Q: The target is a DUF4387 domain-containing protein from Bacillota, possibly a single domain of it.

Target sequence: MVKLVEVAKILRSKNAGPFEITLDVLFDDKEIYDQIKNGGVITKEKVAKIYHLSIEDIHHLVYFDQALGIKITMARKISSGSPGDRDVYGAQQHVPLMNLEL

Starting nanobody, numbered sequentially like the target: QVQLQESGGGLVQAGGSLRLSCTASGRTSSIIYIGWFRQAPGKEREFVATVAWRRDYTDYADSVKGRFTISRDNAKNTVYLQMNSLKPEDTAVYYCAARVSIFGYGAKAYSYWGQGTQVTVSS

Predicted starting complex, target first:
Amino acid sequence: MVKLVEVAKILRSKNAGPFEITLDVLFDDKEIYDQIKNGGVITKEKVAKIYHLSIEDIHHLVYFDQALGIKITMARKISSGSPGDRDVYGAQQHVPLMNLEL
Amino acid sequence: QVQLQESGGGLVQAGGSLRLSCTASGRTSSIIYIGWFRQAPGKEREFVATVAWRRDYTDYADSVKGRFTISRDNAKNTVYLQMNSLKPEDTAVYYCAARVSIFGYGAKAYSYWGQGTQVTVSS
Repeated sequence: MVKLVEVAKILRSKNAGPFEITLDVLFDDKEIYDQIKNGGVITKEKVAKIYHLSIEDIHHLVYFDQALGIKITMARKISSGSPGDRDVYGAQQHVPLMNLEL
Repeated sequence: QVQLQESGGGLVQAGGSLRLSCTASGRTSSIIYIGWFRQAPGKEREFVATVAWRRDYTDYADSVKGRFTISRDNAKNTVYLQMNSLKPEDTAVYYCAARVSIFGYGAKAYSYWGQGTQVTVSS
């Protein structure tokens, strides 16, 4: 069984403001990137399901063919630095995507 | 199309070692993983080990961890299975297989197979 973390070169997150996070998925293998893109693995619909968000909470999802990368910008349910925030810097928000089974 | 050719099988005493080779040809750029599988008489084919073709990733069946090592030589399009501390239970036909898709699991995810090489471990 292959998980996204096993085929991605870089999979990370960061805050994009107090109410948004950005996820970056970068590949170093064009064949893998093409199969991810063409296979419909990472879409707004699927990301929203994984993160328990509405599709409109996935603000951007863009494939960059020259970089072999995907950038996803989405709503953050708990504002960074607030009392309920367990990841103040947004560095661990990529974990649900890491475990996506292909 | 990908073609695979195994070599290095043979007869060895328990506790001994063998090194299997798998050489790939054809459309080798399409390969994502090379895996080794084995099949003993009367049993189903089972996973042994896998290595990513271009990335730093390997995985092993629990039954061979610590005894078997998979590696590759990119210049020769060749994958090796070093088998140490061999046991009679390791006796099987060993197949090299290539996976060209990131989707699916198990042996069914491997689309191209070699002919197999016999490994026999005597007590």

A: All structures and binding effects here are computed by a model, not measured.

Q: What happens on changing the nanobody's isoleucine 102 to phenylalanine, in CDR3?

A: Predicted affinity is essentially unchanged. The ring keeps isoleucine's contacts with target Gln35, Ile36 and Leu102, but loses target Ile32 and the backbone hydrogen bond to Gln35. The nanobody also shifts: its Arg27 gains salt bridges to target Asp29 and Glu31, while its Arg54 and Ile32 lose contacts. Gains and losses may cancel, and the starting design remains the incumbent.

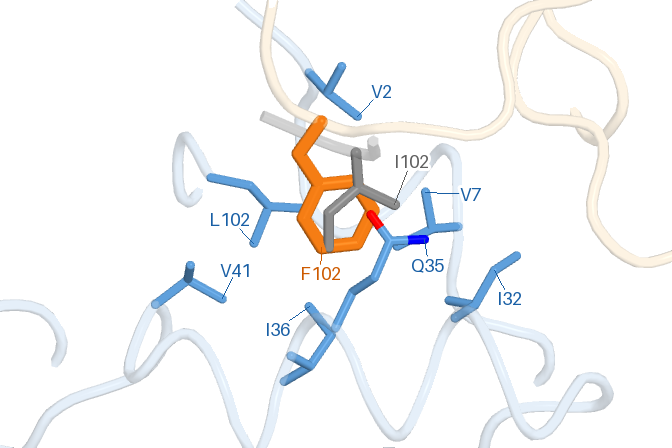
Isoleucine 102 to phenylalanine near target Ile32, Gln35, Ile36 and Leu102, with the old side chain gray, the new one orange and target residues blue. Each close-up shows one of several predicted models, with close polar atoms joined by dashes; the description keeps to bonds found in a majority of the models.

Q: And tyrosine 33 to valine, in CDR1?

A: The predicted effect is strongly negative. Tyrosine only grazes target Val2, Glu6 and Val7, yet with valine the model cannot place the nanobody reliably. Such light contacts do not explain the drop, though valine may be too short and nonpolar for this spot.

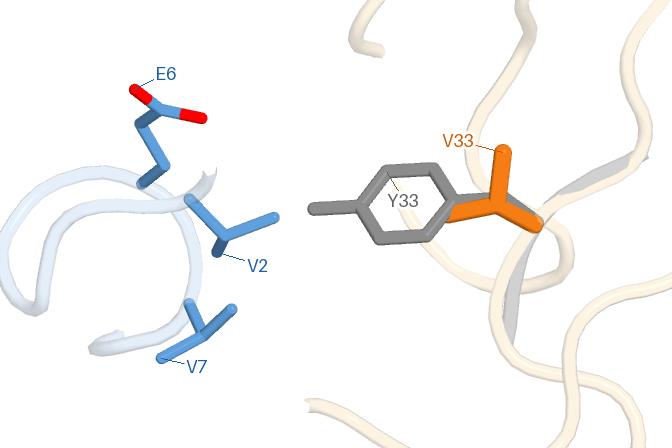
Tyrosine 33 to valine, overlaid on the earlier pose, beside target Val2, Glu6 and Val7.

Q: What about tyrosine 33 to aspartate with arginine 54 to serine, in CDR2?

A: This design is far less likely to bind, by the model, and its pose is uncertain. Serine cannot form Arg54's salt bridge to target Asp29, and aspartate would put a negative charge near target Glu6. Either could be responsible.

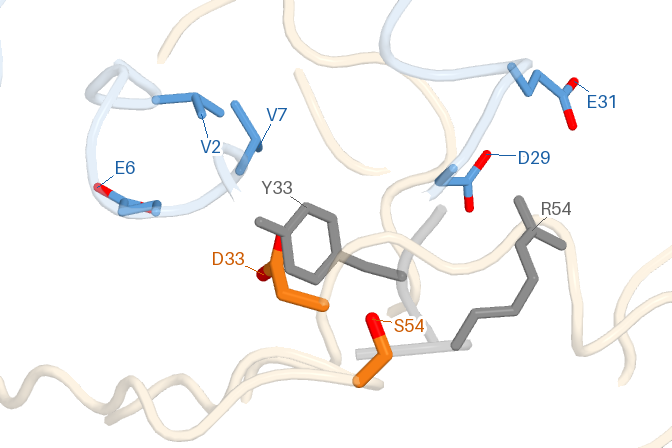
Tyrosine 33 to aspartate and arginine 54 to serine, with target Glu6, Asp29 and Glu31.

Q: How does isoleucine 102 to tyrosine fare alongside tyrosine 105 to phenylalanine?

A: Predicted affinity decreases sharply. In the incumbent, Ile102 nestles against target Ile32, Gln35, Ile36 and Leu102, and Tyr105 rests on target Met1; the variant has no dependable pose. Since phenylalanine is tolerated at 102, tyrosine's hydroxyl may suit this largely greasy patch poorly, but the mutation at 105 could also matter.

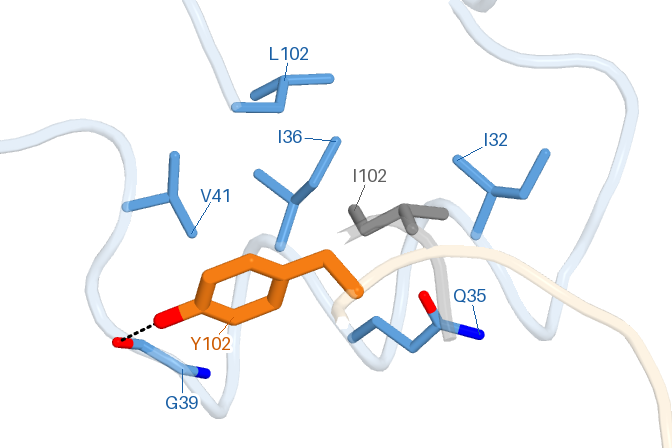
Isoleucine 102 to tyrosine, with target Ile32, Gln35, Ile36 and Leu102.

Q: And isoleucine 102 to valine?

A: The predicted effect is positive, and this becomes the incumbent. Valine gives up target Ile32 and Ile36 but keeps Gln35, Leu102 and the backbone hydrogen bond to Gln35. The pose shifts, so nanobody Arg27 pairs with target Asp29 and Glu31, while nanobody Arg54 leaves Asp29 and nanobody Ile32 loses its packing. Phenylalanine produces a similar exchange without a gain, so valine's advantage may lie in allowing it while preserving the hydrogen bond.

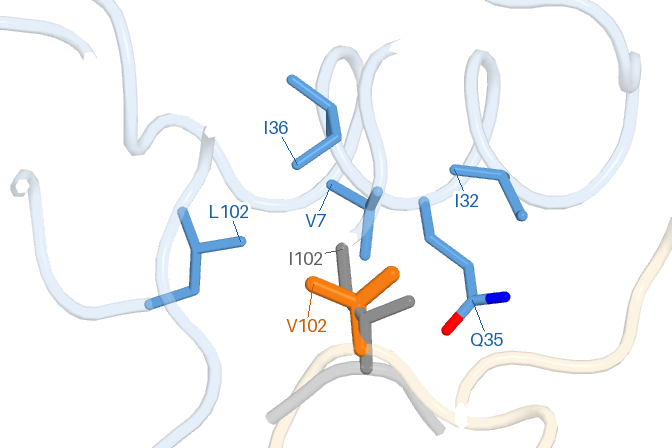
Isoleucine 102 to valine, with target Ile32, Gln35, Ile36 and Leu102.

Q: With Val102 in place, what does arginine 27 to glutamate do in CDR1?

A: It is predicted to diminish binding greatly. Arg27 forms salt bridges with target Asp29 and Glu31, and the model finds no convincing placement once its charge is reversed. Glutamate probably turns attraction to this acidic pair into repulsion.

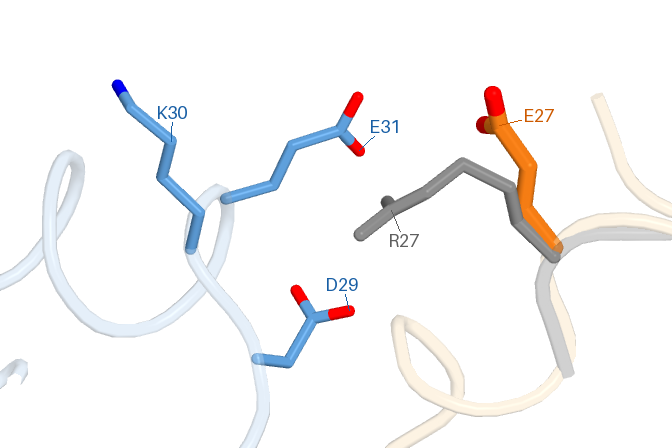
Arginine 27 to glutamate, overlaid on the earlier pose, near target Asp29, Lys30 and Glu31.

Q: What of arginine 99 to glutamate plus phenylalanine 103 to glutamine, both in CDR3?

A: Predicted affinity decreases steeply, and the pose becomes unreliable. Arg99 only brushes target Val2, whereas Phe103 lies across target Gln35, Gly39, Val41 and Leu102. A polar amide is a plausible misfit there, although adding negative charge against an acidic target surface may also hurt.

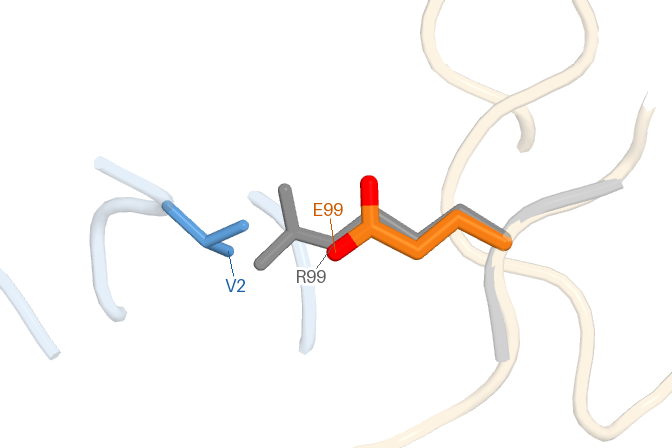
Arginine 99 to glutamate, overlaid on the earlier pose, beside target Val2.

Q: And serine 29 to aspartate with serine 30 to asparagine, in CDR1?

A: By the model, the pair is much less likely to bind, with no trustworthy pose. Ser29 hydrogen-bonds to target Asp29, while Ser30 skims target Asp29, Glu31 and Ile32. Setting one aspartate against another could cause repulsion, but the asparagine's share is unknown.

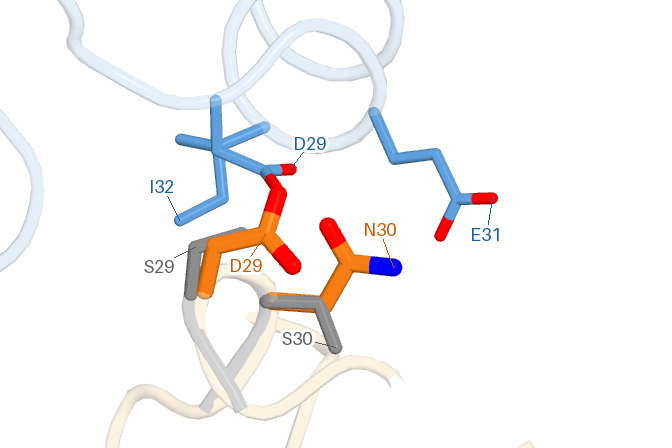
Serine 29 to aspartate and serine 30 to asparagine, overlaid on the earlier pose, near target Asp29, Glu31 and Ile32.

Q: How about serine 101 to threonine and valine 102 to tyrosine?

A: The predicted effect is heavily negative. Ser101 has only slight contact with target Gln35, while Val102 hydrogen-bonds to it through the backbone and touches target Leu102. The variant cannot be positioned with confidence. Tyrosine at 102 again looks suspect, though it again comes with another mutation.

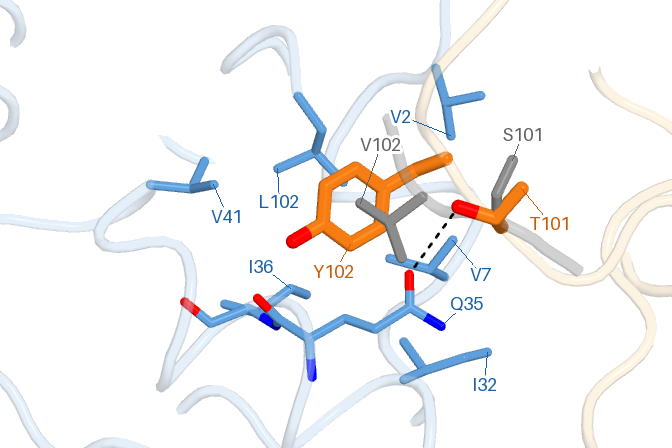
Serine 101 to threonine and valine 102 to tyrosine, with target Gln35, Ile36 and Leu102.

Q: What comes of tyrosine 33 to arginine together with arginine 55 to serine, in CDR2?

A: They are predicted to boost binding, and both join the incumbent. In the Val102 design, Tyr33 touches target Val2 and hydrogen-bonds to Glu6. Arginine keeps Val2, forms a salt bridge with Glu6 and adds a hydrogen bond to the backbone of target Met1.

Ser55 largely withdraws from target Val5 and Glu6, where Arg55 rested. Meanwhile nanobody Ala52 and Tyr57 settle against Glu6, and nanobody Ile32 meets target Ile32. A long, positive side chain at 33 plausibly suits Glu6, consistent with the valine and aspartate results, but the serine may contribute too.

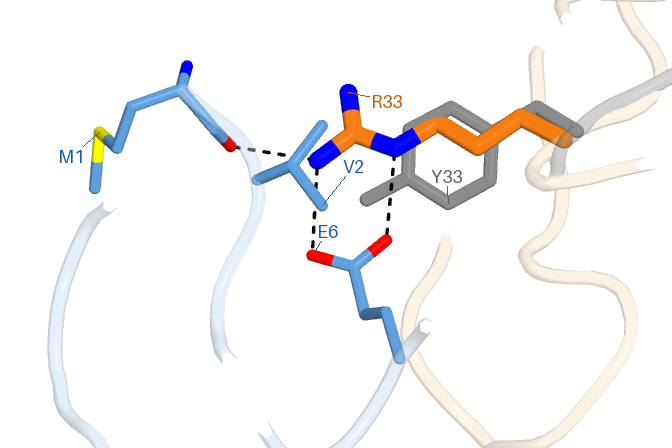
Tyrosine 33 to arginine, with target Met1, Val2 and Glu6.

Q: And tyrosine 57 to arginine, in CDR2?

A: Predicted affinity holds about level, so the incumbent stays. Tyrosine leans on target Glu6. Arginine makes a salt bridge to it, but also approaches the positive target Lys3, and nanobody Arg33 loses its hydrogen bond to Met1. Those costs may offset the new attraction.

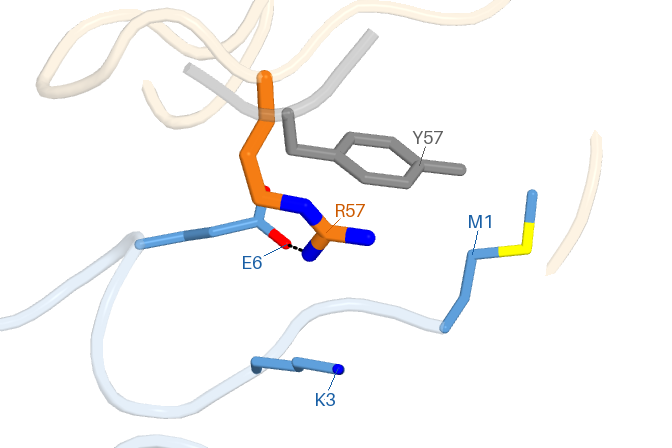
Tyrosine 57 to arginine, with target Met1, Lys3 and Glu6.

Q: What about arginine 99 to tyrosine with phenylalanine 103 to leucine?

A: The predicted effect is negative. Tyr99 sits more firmly against target Val2 than arginine does, but Leu103 only grazes target Gln35, Val41 and Leu102 and misses Gly39. Nanobody Arg54 gains contact with target Glu6, while the two Ile32 residues part. Leucine may be too small to replace the ring, although neither mutation is isolated.

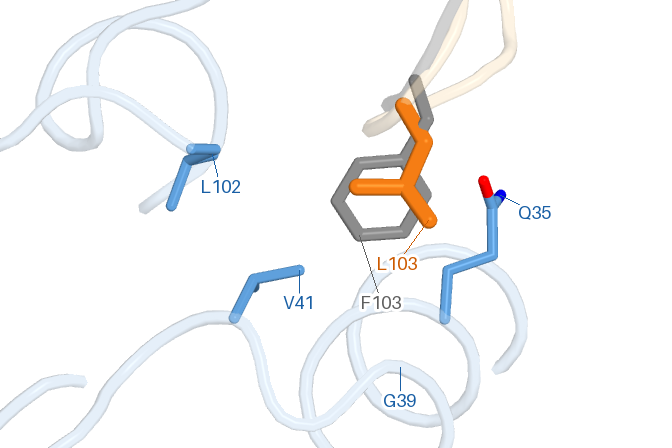
Phenylalanine 103 to leucine, with target Gln35, Gly39, Val41 and Leu102.

Q: And arginine 54 to alanine plus valine 102 to alanine?

A: Predicted affinity decreases markedly. In the incumbent, Arg54 lies against target Val7 and forms a salt bridge with Asp28; alanine makes no lasting contact. Ala102 retains Gln35 and its hydrogen bond, but loses target Ile36 and Leu102, both of which valine reaches in this incumbent. Nanobody Ser29 also loses packing against target Asp29. Both truncations could contribute.

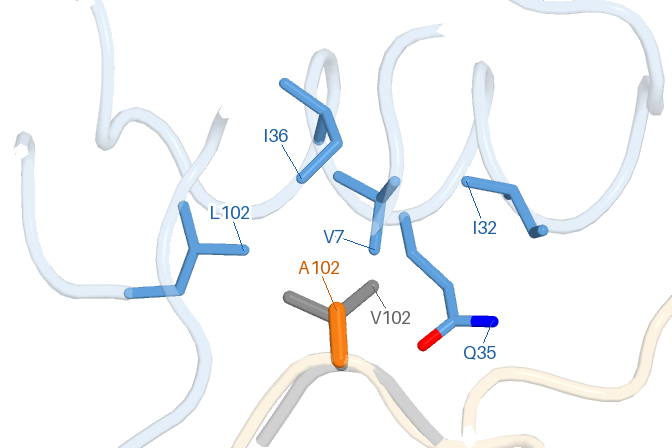
Valine 102 to alanine, with target Gln35, Ile36 and Leu102.

Q: How do serine 29 to leucine and isoleucine 32 to valine fare in CDR1?

A: This design is more likely to bind, by the model, and becomes the incumbent. Leu29 still lies against target Asp29, without serine's hydrogen bond. Val32 touches the same target residues as isoleucine: Val2, Val7 and Ile32. Nanobody Val102 loses target Ile36 and Leu102. These contacts do not explain the gain, and neither mutation can be credited alone.

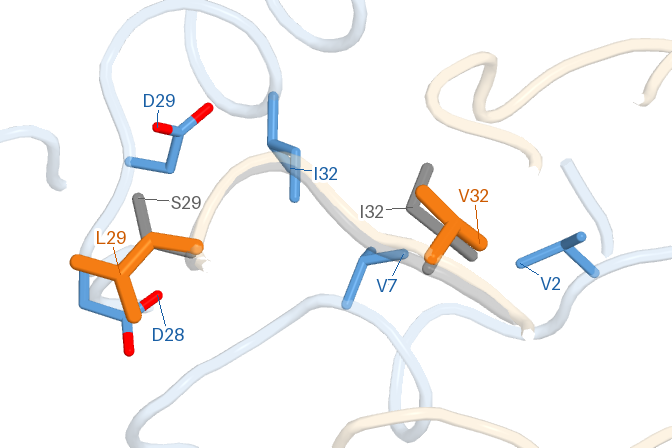
Serine 29 to leucine and isoleucine 32 to valine, with target Val2, Val7, Asp29 and Ile32.

Q: From there, what about serine 30 to tyrosine with arginine 99 to tyrosine?

A: The pair is predicted to diminish binding severely. Ser30 lightly touches target Asp29, Glu31 and Ile32, Arg99 lightly touches target Val2, and the variant has no reliable pose. A ring might crowd position 30, or the lost positive charge might matter; the contacts leave this unresolved.

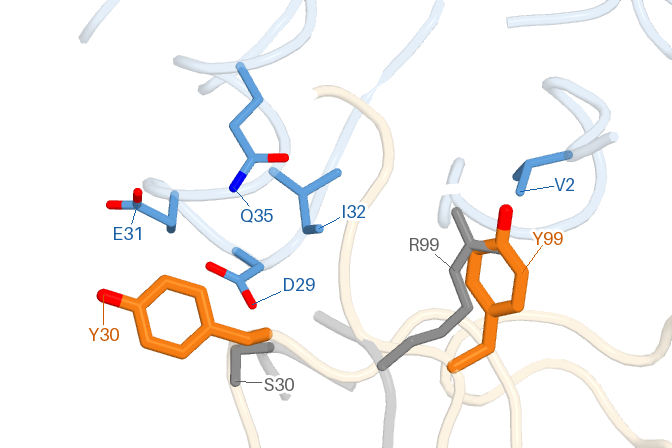
Serine 30 to tyrosine and arginine 99 to tyrosine, with target Val2, Asp29, Glu31 and Ile32.

Q: And serine 30 to phenylalanine with phenylalanine 103 to glutamine?

A: The predicted effect is strongly negative. Phe30 rests against target Glu31, but nanobody Leu29 loses target Asp29. Gln103 keeps only target Val41, giving up Gln35, Gly39 and Leu102. This fits a preference for the ring at 103, though bulk at 30 may also be costly.

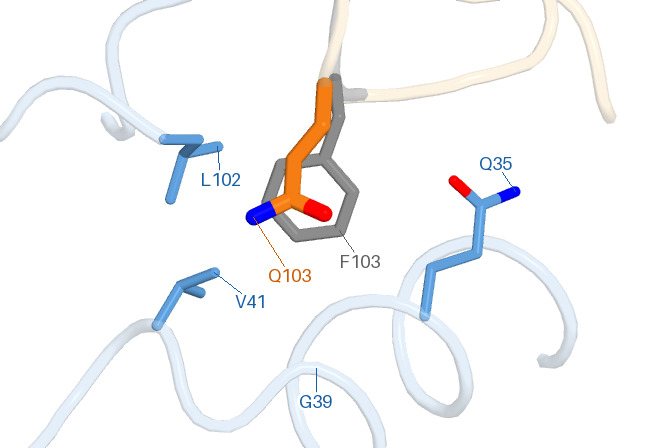
Phenylalanine 103 to glutamine, with target Gln35, Gly39, Val41 and Leu102.

Q: What does arginine 54 to glutamine do?

A: Predicted affinity decreases. Arginine's salt bridge to target Asp28 and its packing against Val7 give way to faint contacts with Glu6 and Asp28. This single mutation suggests that arginine's charge, reach or both matter here, in line with the serine and alanine designs.

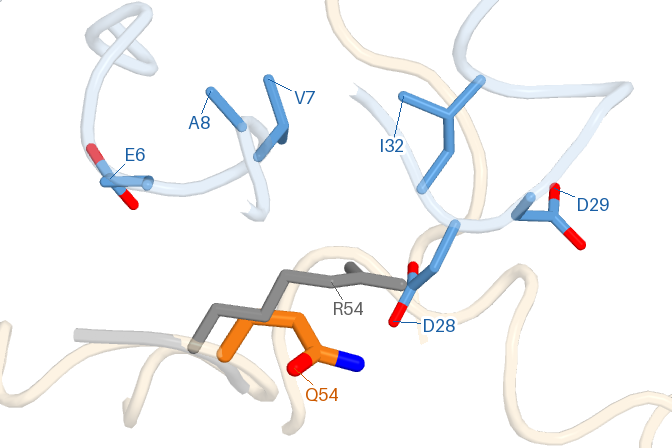
Arginine 54 to glutamine, with target Glu6, Val7, Asp28 and Asp29.

Q: Which design is best overall?

A: The incumbent carrying Leu29, Val32, Arg33, Ser55 and Val102. Its predicted binding is far better than the starting design's, and its modelled interface is confident.

Final sequence: QVQLQESGGGLVQAGGSLRLSCTASGRTLSIVRIGWFRQAPGKEREFVATVAWRSDYTDYADSVKGRFTISRDNAKNTVYLQMNSLKPEDTAVYYCAARVSVFGYGAKAYSYWGQGTQVTVSS

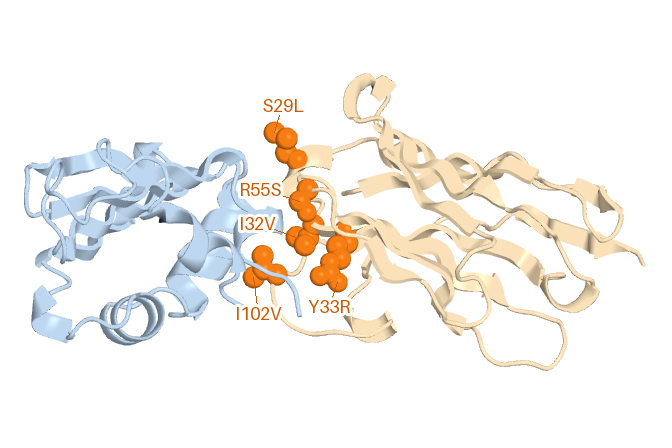
The final complex, with the target pale blue, the nanobody pale orange and side chains that differ from the start as orange spheres.

Q: What does this target want from a binder?

A: The predictions favor long, positive side chains facing its acidic residues: nanobody Arg27 at target Asp29 and Glu31, Arg33 at Glu6, and Arg54 at Asp28. An extra arginine at 57, near target Lys3, brings no predicted gain.

They also favor well-fitted nonpolar contacts: nanobody Val32 against target Val2, Val7 and Ile32, and the Phe103 ring across Gln35, Gly39, Val41 and Leu102. Compact valine does best among the residues tried at nanobody position 102, where its backbone, like that of Val100, hydrogen-bonds to target Gln35.

The clearest things to avoid are a negative charge at nanobody position 27, valine at 33 and loss of arginine at 54. On evidence from paired mutations only, the predictions also disfavor aspartate at 29 or 33, larger residues at 30, tyrosine or alanine at 102, and replacing Arg99 or Phe103.